# Editing a minibinder against Chlamydia phage 1 protein ORF5

The target was protein ORF5 from Chlamydia phage 1.

Target sequence: MHMFYYSIYDRKARSYGDLISFPSGEKEAAIRWFRDVVMDSDSKNILHRYPEDFDFCYIGYFDKDKGRFYPVDAGIVTIINAGEFFLDSEYRQEEV

Starting binder: GPTPAELGARLLAAAAEHGVDSPEANEARARARERVGSDPSAVVQVLIGMPSLLLDEIEAGDPERADRYLAAYAVLREEFLELNREIKRQ

Co-folded model of the target and the binder:
Amino acid sequence: MHMFYYSIYDRKARSYGDLISFPSGEKEAAIRWFRDVVMDSDSKNILHRYPEDFDFCYIGYFDKDKGRFYPVDAGIVTIINAGEFFLDSEYRQEEV
Amino acid sequence: GPTPAELGARLLAAAAEHGVDSPEANEARARARERVGSDPSAVVQVLIGMPSLLLDEIEAGDPERADRYLAAYAVLREEFLELNREIKRQ
Repeated sequence: MHMFYYSIYDRKARSYGDLISFPSGEKEAAIRWFRDVVMDSDSKNILHRYPEDFDFCYIGYFDKDKGRFYPVDAGIVTIINAGEFFLDSEYRQEEV
Repeated sequence: GPTPAELGARLLAAAAEHGVDSPEANEARARARERVGSDPSAVVQVLIGMPSLLLDEIEAGDPERADRYLAAYAVLREEFLELNREIKRQ
């Protein structure tokens, strides 16, 4: 019974945002959620406007049976940078 | 045939289990790069295929194995980011 915890690191502010959690069986959902948030093209969405500035990071897991949090021994893990969602043809920077 | 995301996961597994320069990793790398060709969408799919497996191995709870996967992931992620830059320059 594990809950996985993530945070979005803002490279410019040098700070981690609020914790975001998903059950351990929903790892694809966490990554999909981050993609959906980044790919929202609202002009006020800084994750879309400056994606290279934001890292989706894994923080650790909570064991619900033991009531204990386990960080990663190596420290916080960068899973993917938001700019990586713009490496395909869908983000071609104004196909004009 | 396997998707680019599946090839990414296989490459990460081979690199973590046998070493990033092992024959097993080199074969998996060649498969992934062949599937990518010059298609930036396929590069993204390879990159996305790795984090799911990485997180599975972290959840399994073996610290030594998790460390091998983290180290391999760091190398391979930078490799495929550079591949994307090369494709875009063409």

All structures and effects on binding described here were predicted by computation, and none was measured.

## Variant 1: P51M/L55Q

The predicted verdict on P51M/L55Q, both in binder helix 3, was unchanged binding. P51 had rested against target I79, and methionine added target I31. Meanwhile, Q55 hydrogen-bonded to target Y6 but lost leucine's contacts with target Y58 and I79, and the binder shifted. A gain and a loss in hydrophobic packing may have cancelled. The starting design remained the template, the best design so far.

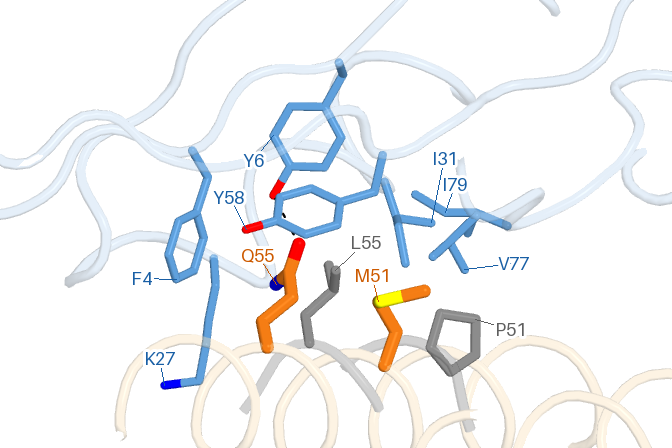
P51M and L55Q near target F4, Y6, I31 and I79, with old side chains gray, new ones orange and target residues blue. The close-ups each come from a single predicted structure, whose polar contacts are dashed; a bond that most other predictions lack is treated as absent in the text.

## Variant 2: E59W

The modeled complex suggested that E59W, in helix 3, loosened binding relative to the template. Glutamate had lain against target F4. The tryptophan variant could not be placed reliably, so contacts offered no explanation, though excess bulk was one possibility. The edit was dropped.

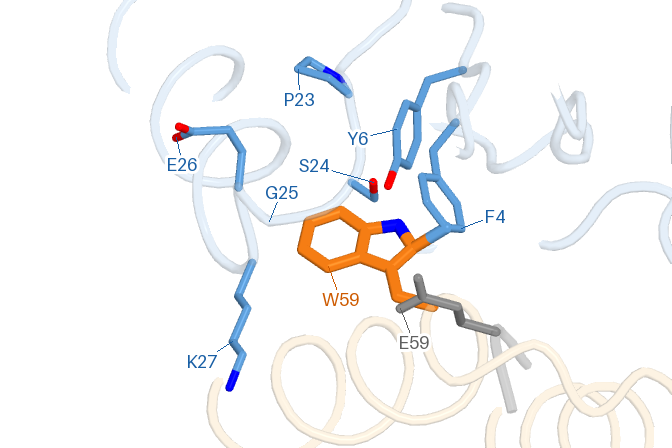
E59W beside target F4, Y6 and P23 through K27.

## Variant 3: Y73T

Our model estimated that Y73T, in helix 4, did not change binding. Tyrosine had leaned on target I79 and hydrogen-bonded to its backbone, whereas the shorter threonine made no lasting contact. New contacts elsewhere, including binder I58 with target V77, may have compensated. The template kept Y73.

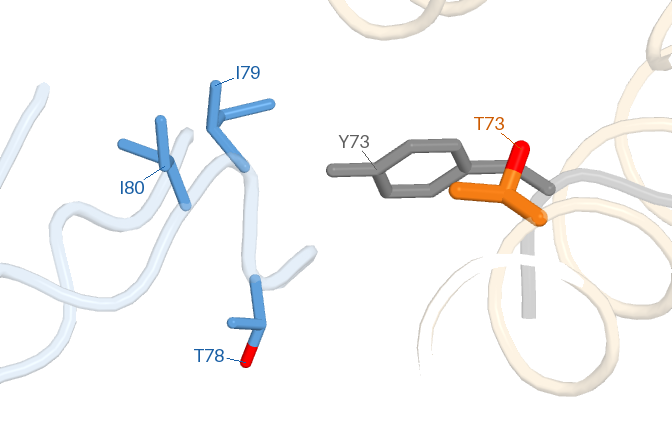
Y73T with target T78, I79 and I80.

## Variant 4: P51R

For P51R, in helix 3, the computed verdict was greatly improved binding. Proline had reached only target I79. Arginine lay against target I31, I79 and I80, formed a salt bridge with target E84 and hydrogen-bonded to target Y91. The binder also repositioned, bringing its D67 against target D73.

The long side chain probably filled a hydrophobic patch beyond proline's reach, and removing a proline may also have relaxed the helix. This variant became the template.

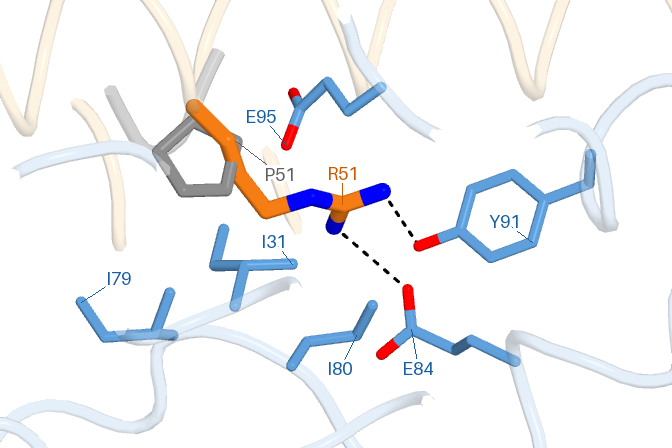
P51R among target I31, I79, I80, E84 and Y91.

## Variant 5: V44L/E59K

In the modeled complex, the helix 3 pair V44L/E59K left binding about where it was. Leucine kept valine's contact with target D88 and exchanged target Y91 for L87. Like glutamate, K59 met target F4 and K27 and hydrogen-bonded to the target's G25 backbone, suggesting that charge mattered little there. Neither edit was kept.

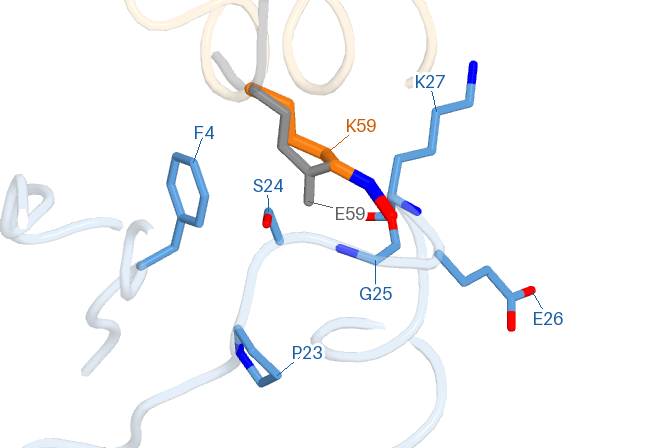
E59K beside target F4, G25 and K27.

## Variant 6: L54Y/E59H

Our model estimated that L54Y/E59H, also in helix 3, sharply diminished binding. L54 had only grazed target I79, and tyrosine merely brushed target Y58 and I79. H59 traded hydrogen bonds to the target's G25 and K27 backbone for one to target Y6. Binder R51 lost its salt bridge, and binder D67 lost target D73.

The two rings may have disturbed the fit, but neither edit was tested alone. Both were discarded.

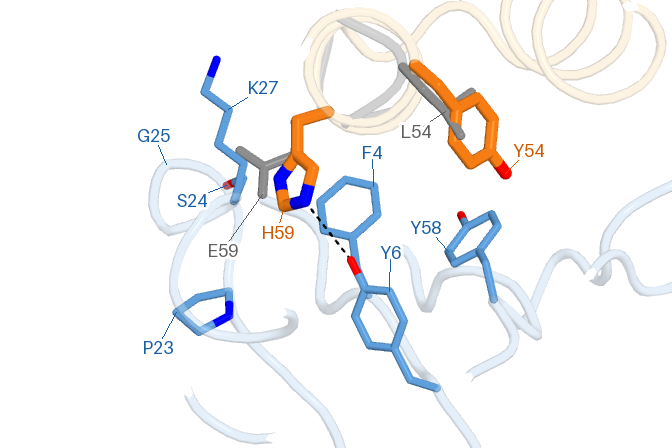
L54Y and E59H with target F4, Y6, K27 and Y58.

## Variant 7: V44M

The predicted verdict on V44M, in helix 3, was unchanged binding. Valine had touched target D88 and Y91, while methionine touched target E84, L87 and D88. The longer chain apparently swapped one set of contacts for a comparable one, and V44 stayed.

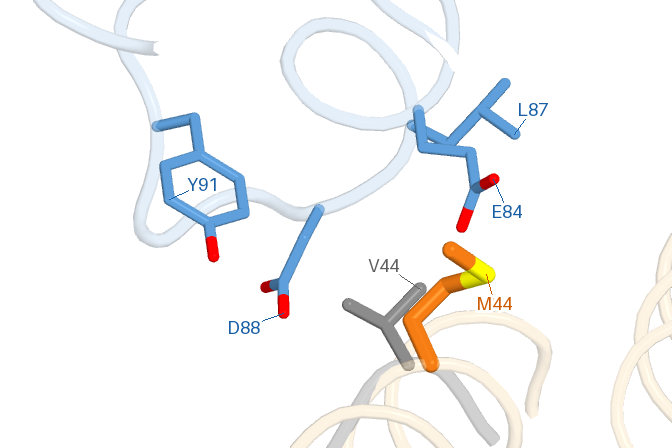
V44M near target E84, L87, D88 and Y91.

## Variant 8: R51M

The modeled complex suggested that R51M, in helix 3, did not alter binding. Methionine gave up the salt bridge to target E84 and the hydrogen bond to target Y91, but kept target I31, I79 and I80 and added V96.

Covering those isoleucines therefore seemed more important than carrying a charge. It also hinted that L55Q had masked a benefit from methionine in variant 1. The template retained R51.

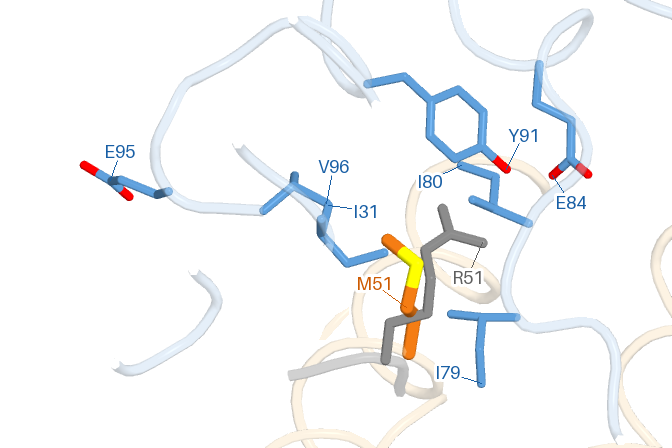
R51M among target I31, I79, I80, E84 and V96.

## Variant 9: E59K

By our model's estimate, E59K alone did not change binding. This helix 3 residue still lay against target F4 and K27, and its backbone partners on the target changed from G25 and K27 to G25 and E26. As in variant 5, the aliphatic stem probably mattered more than the charged tip. The edit was not adopted.

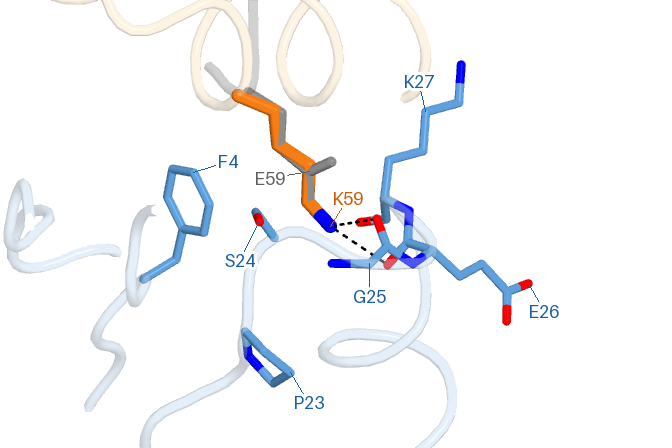
E59K with target F4, G25, E26 and K27.

## Variant 10: L53V

The computed verdict on L53V was no real change in binding. Neither leucine nor valine at this helix 3 position made a persistent contact with the target, which fitted the neutral result. The template stayed as it was.

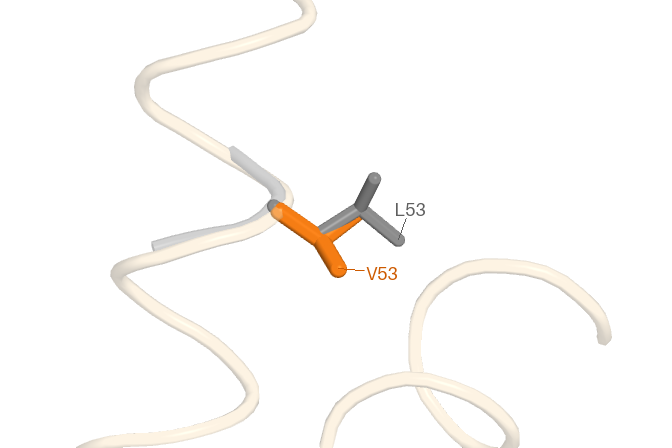
L53V, with no target residue near enough to draw.

## Variant 11: S52W

The modeled complex pointed to looser binding with S52W, in helix 3. Serine had lightly brushed target K27, whereas tryptophan met target V96 at the chain's end. Binder R51 traded its packing against target I79 for a backbone hydrogen bond, but that also happened in the neutral V44M variant, so the contacts did not clearly explain the loss. S52 was kept.

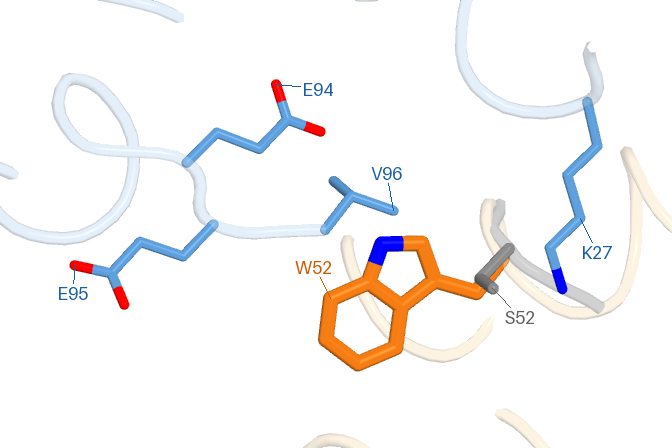
S52W near target K27, E94, E95 and V96.

## Variant 12: N84T

Our model estimated that N84T, in helix 4, made no difference to binding. Asparagine had only skimmed target L87, and threonine had no stable partner, so there was probably little to lose. The template kept N84.

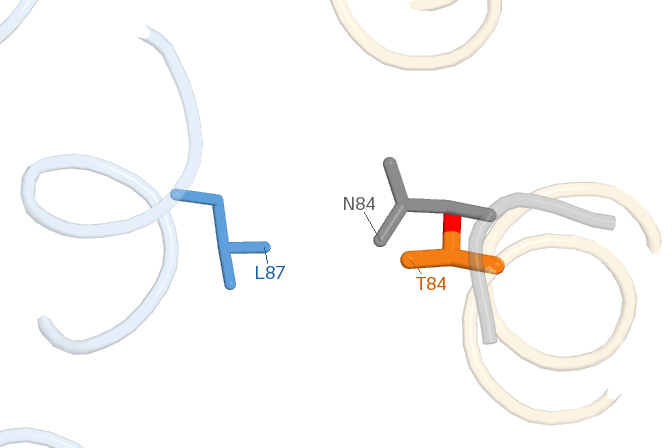
N84T beside target L87.

## Variant 13: V44I

For V44I, in helix 3, the predicted verdict was unchanged binding. Isoleucine preserved valine's contacts with target D88 and Y91 and added L87. Together with the leucine and methionine variants, this suggested a site that accepted several hydrophobic shapes without rewarding extra size. V44 remained.

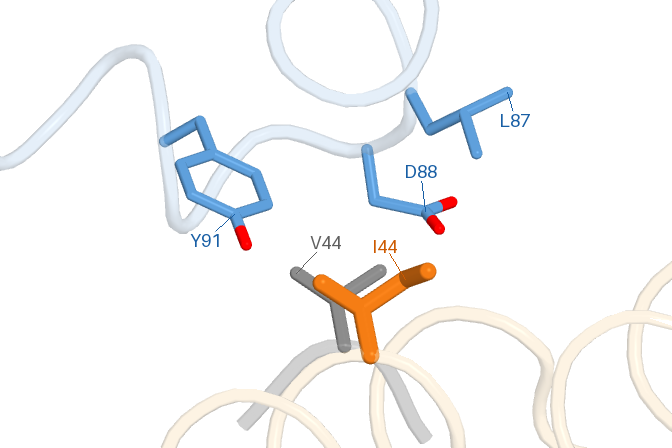
V44I with target L87, D88 and Y91.

## Variant 14: G61A

The modeled complex suggested that G61A, in the loop between helices 3 and 4, tightened binding. Glycine had made no consistent contact. Alanine settled against target H2 and Y61, and its backbone hydrogen-bonded to that tyrosine. Nearby, binder P63 gained target Y70.

The added methyl group likely filled a small space beside the two target rings, and it may also have steadied the loop, since alanine is less flexible than glycine. G61A joined P51R in the template.

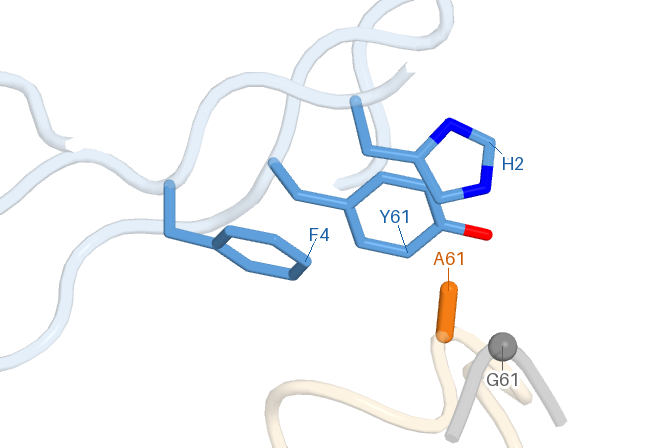
G61A next to target H2, F4 and Y61.

## Variant 15: I48Y/E59L

Our model estimated that I48Y/E59L, both in helix 3, boosted binding slightly. I48 had rested on target V96, while tyrosine only grazed target E28. L59 kept target F4 and K27 but lost glutamate's hydrogen bonds to the target backbone. The backbone of binder S52 gained a hydrogen bond to target K27.

Leucine plausibly suited the phenylalanine ring and the lysine's aliphatic stem, although the small gain could not be assigned to either edit. Both entered the template.

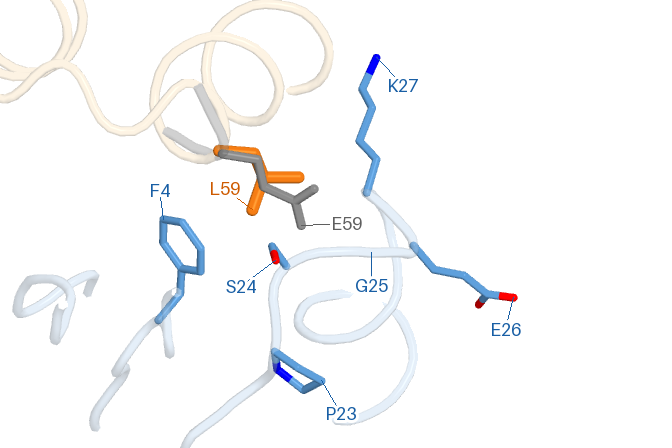
E59L beside target F4 and P23 through K27.

## Variant 16: D56N/R77S

The predicted verdict on D56N/R77S was greatly reduced binding. In helix 3, N56 lost aspartate's salt bridge to target K27, though it gained hydrogen bonds to target E28. In helix 4, R77 had touched target T78 and paired with target E84, despite sitting near the like-charged target R11. Serine held no contact, and the binder shifted.

Removing a salt bridge from each helix probably released two anchors, but the share of each edit was unknown. Neither was kept.

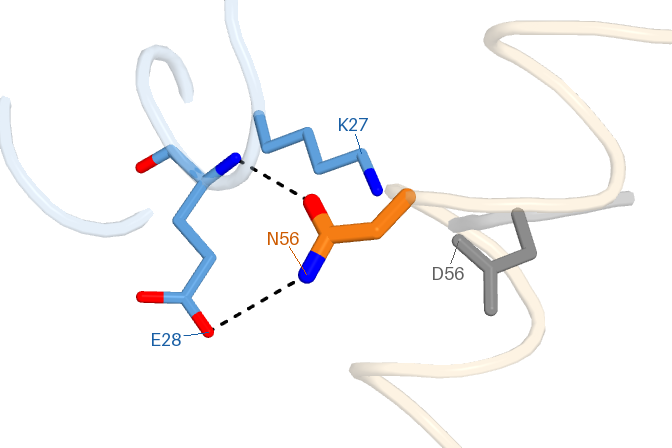
D56N with target K27 and E28.

## The final design: I48Y/P51R/E59L/G61A

The best design was variant 15. Its interface was modeled with confidence, and it was predicted to bind far better than the start.

Final binder: GPTPAELGARLLAAAAEHGVDSPEANEARARARERVGSDPSAVVQVLYGMRSLLLDEILAADPERADRYLAAYAVLREEFLELNREIKRQ

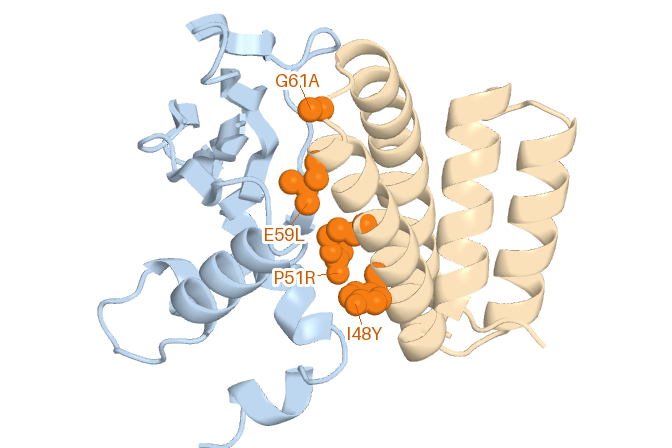
The whole final complex, with the target pale blue, the binder pale orange and side chains that differ from the start as orange spheres.

## What this target wants from a binder

The predictions favored a long side chain at binder position 51, arginine or methionine, reaching the hydrophobic patch around target I79 and I80. They also favored alanine over glycine at binder position 61, against target H2 and Y61. At binder position 59, beside target F4 and K27, glutamate, lysine and leucine were all accommodated, with leucine part of a slightly better pair.

The best models kept binder D56 and R77 as oppositely charged partners for target K27 and E84. Binder I58, P63 and L70 supplied nonpolar contacts with the target's aromatic residues, though none was edited, and the case for keeping binder L55 was indirect. Binder positions 44, 53, 73 and 84 tolerated the edits tried without improving.

The predictions argued against tryptophan at binder position 52 or 59, against the L54Y/E59H pair, and against removing both salt bridges together.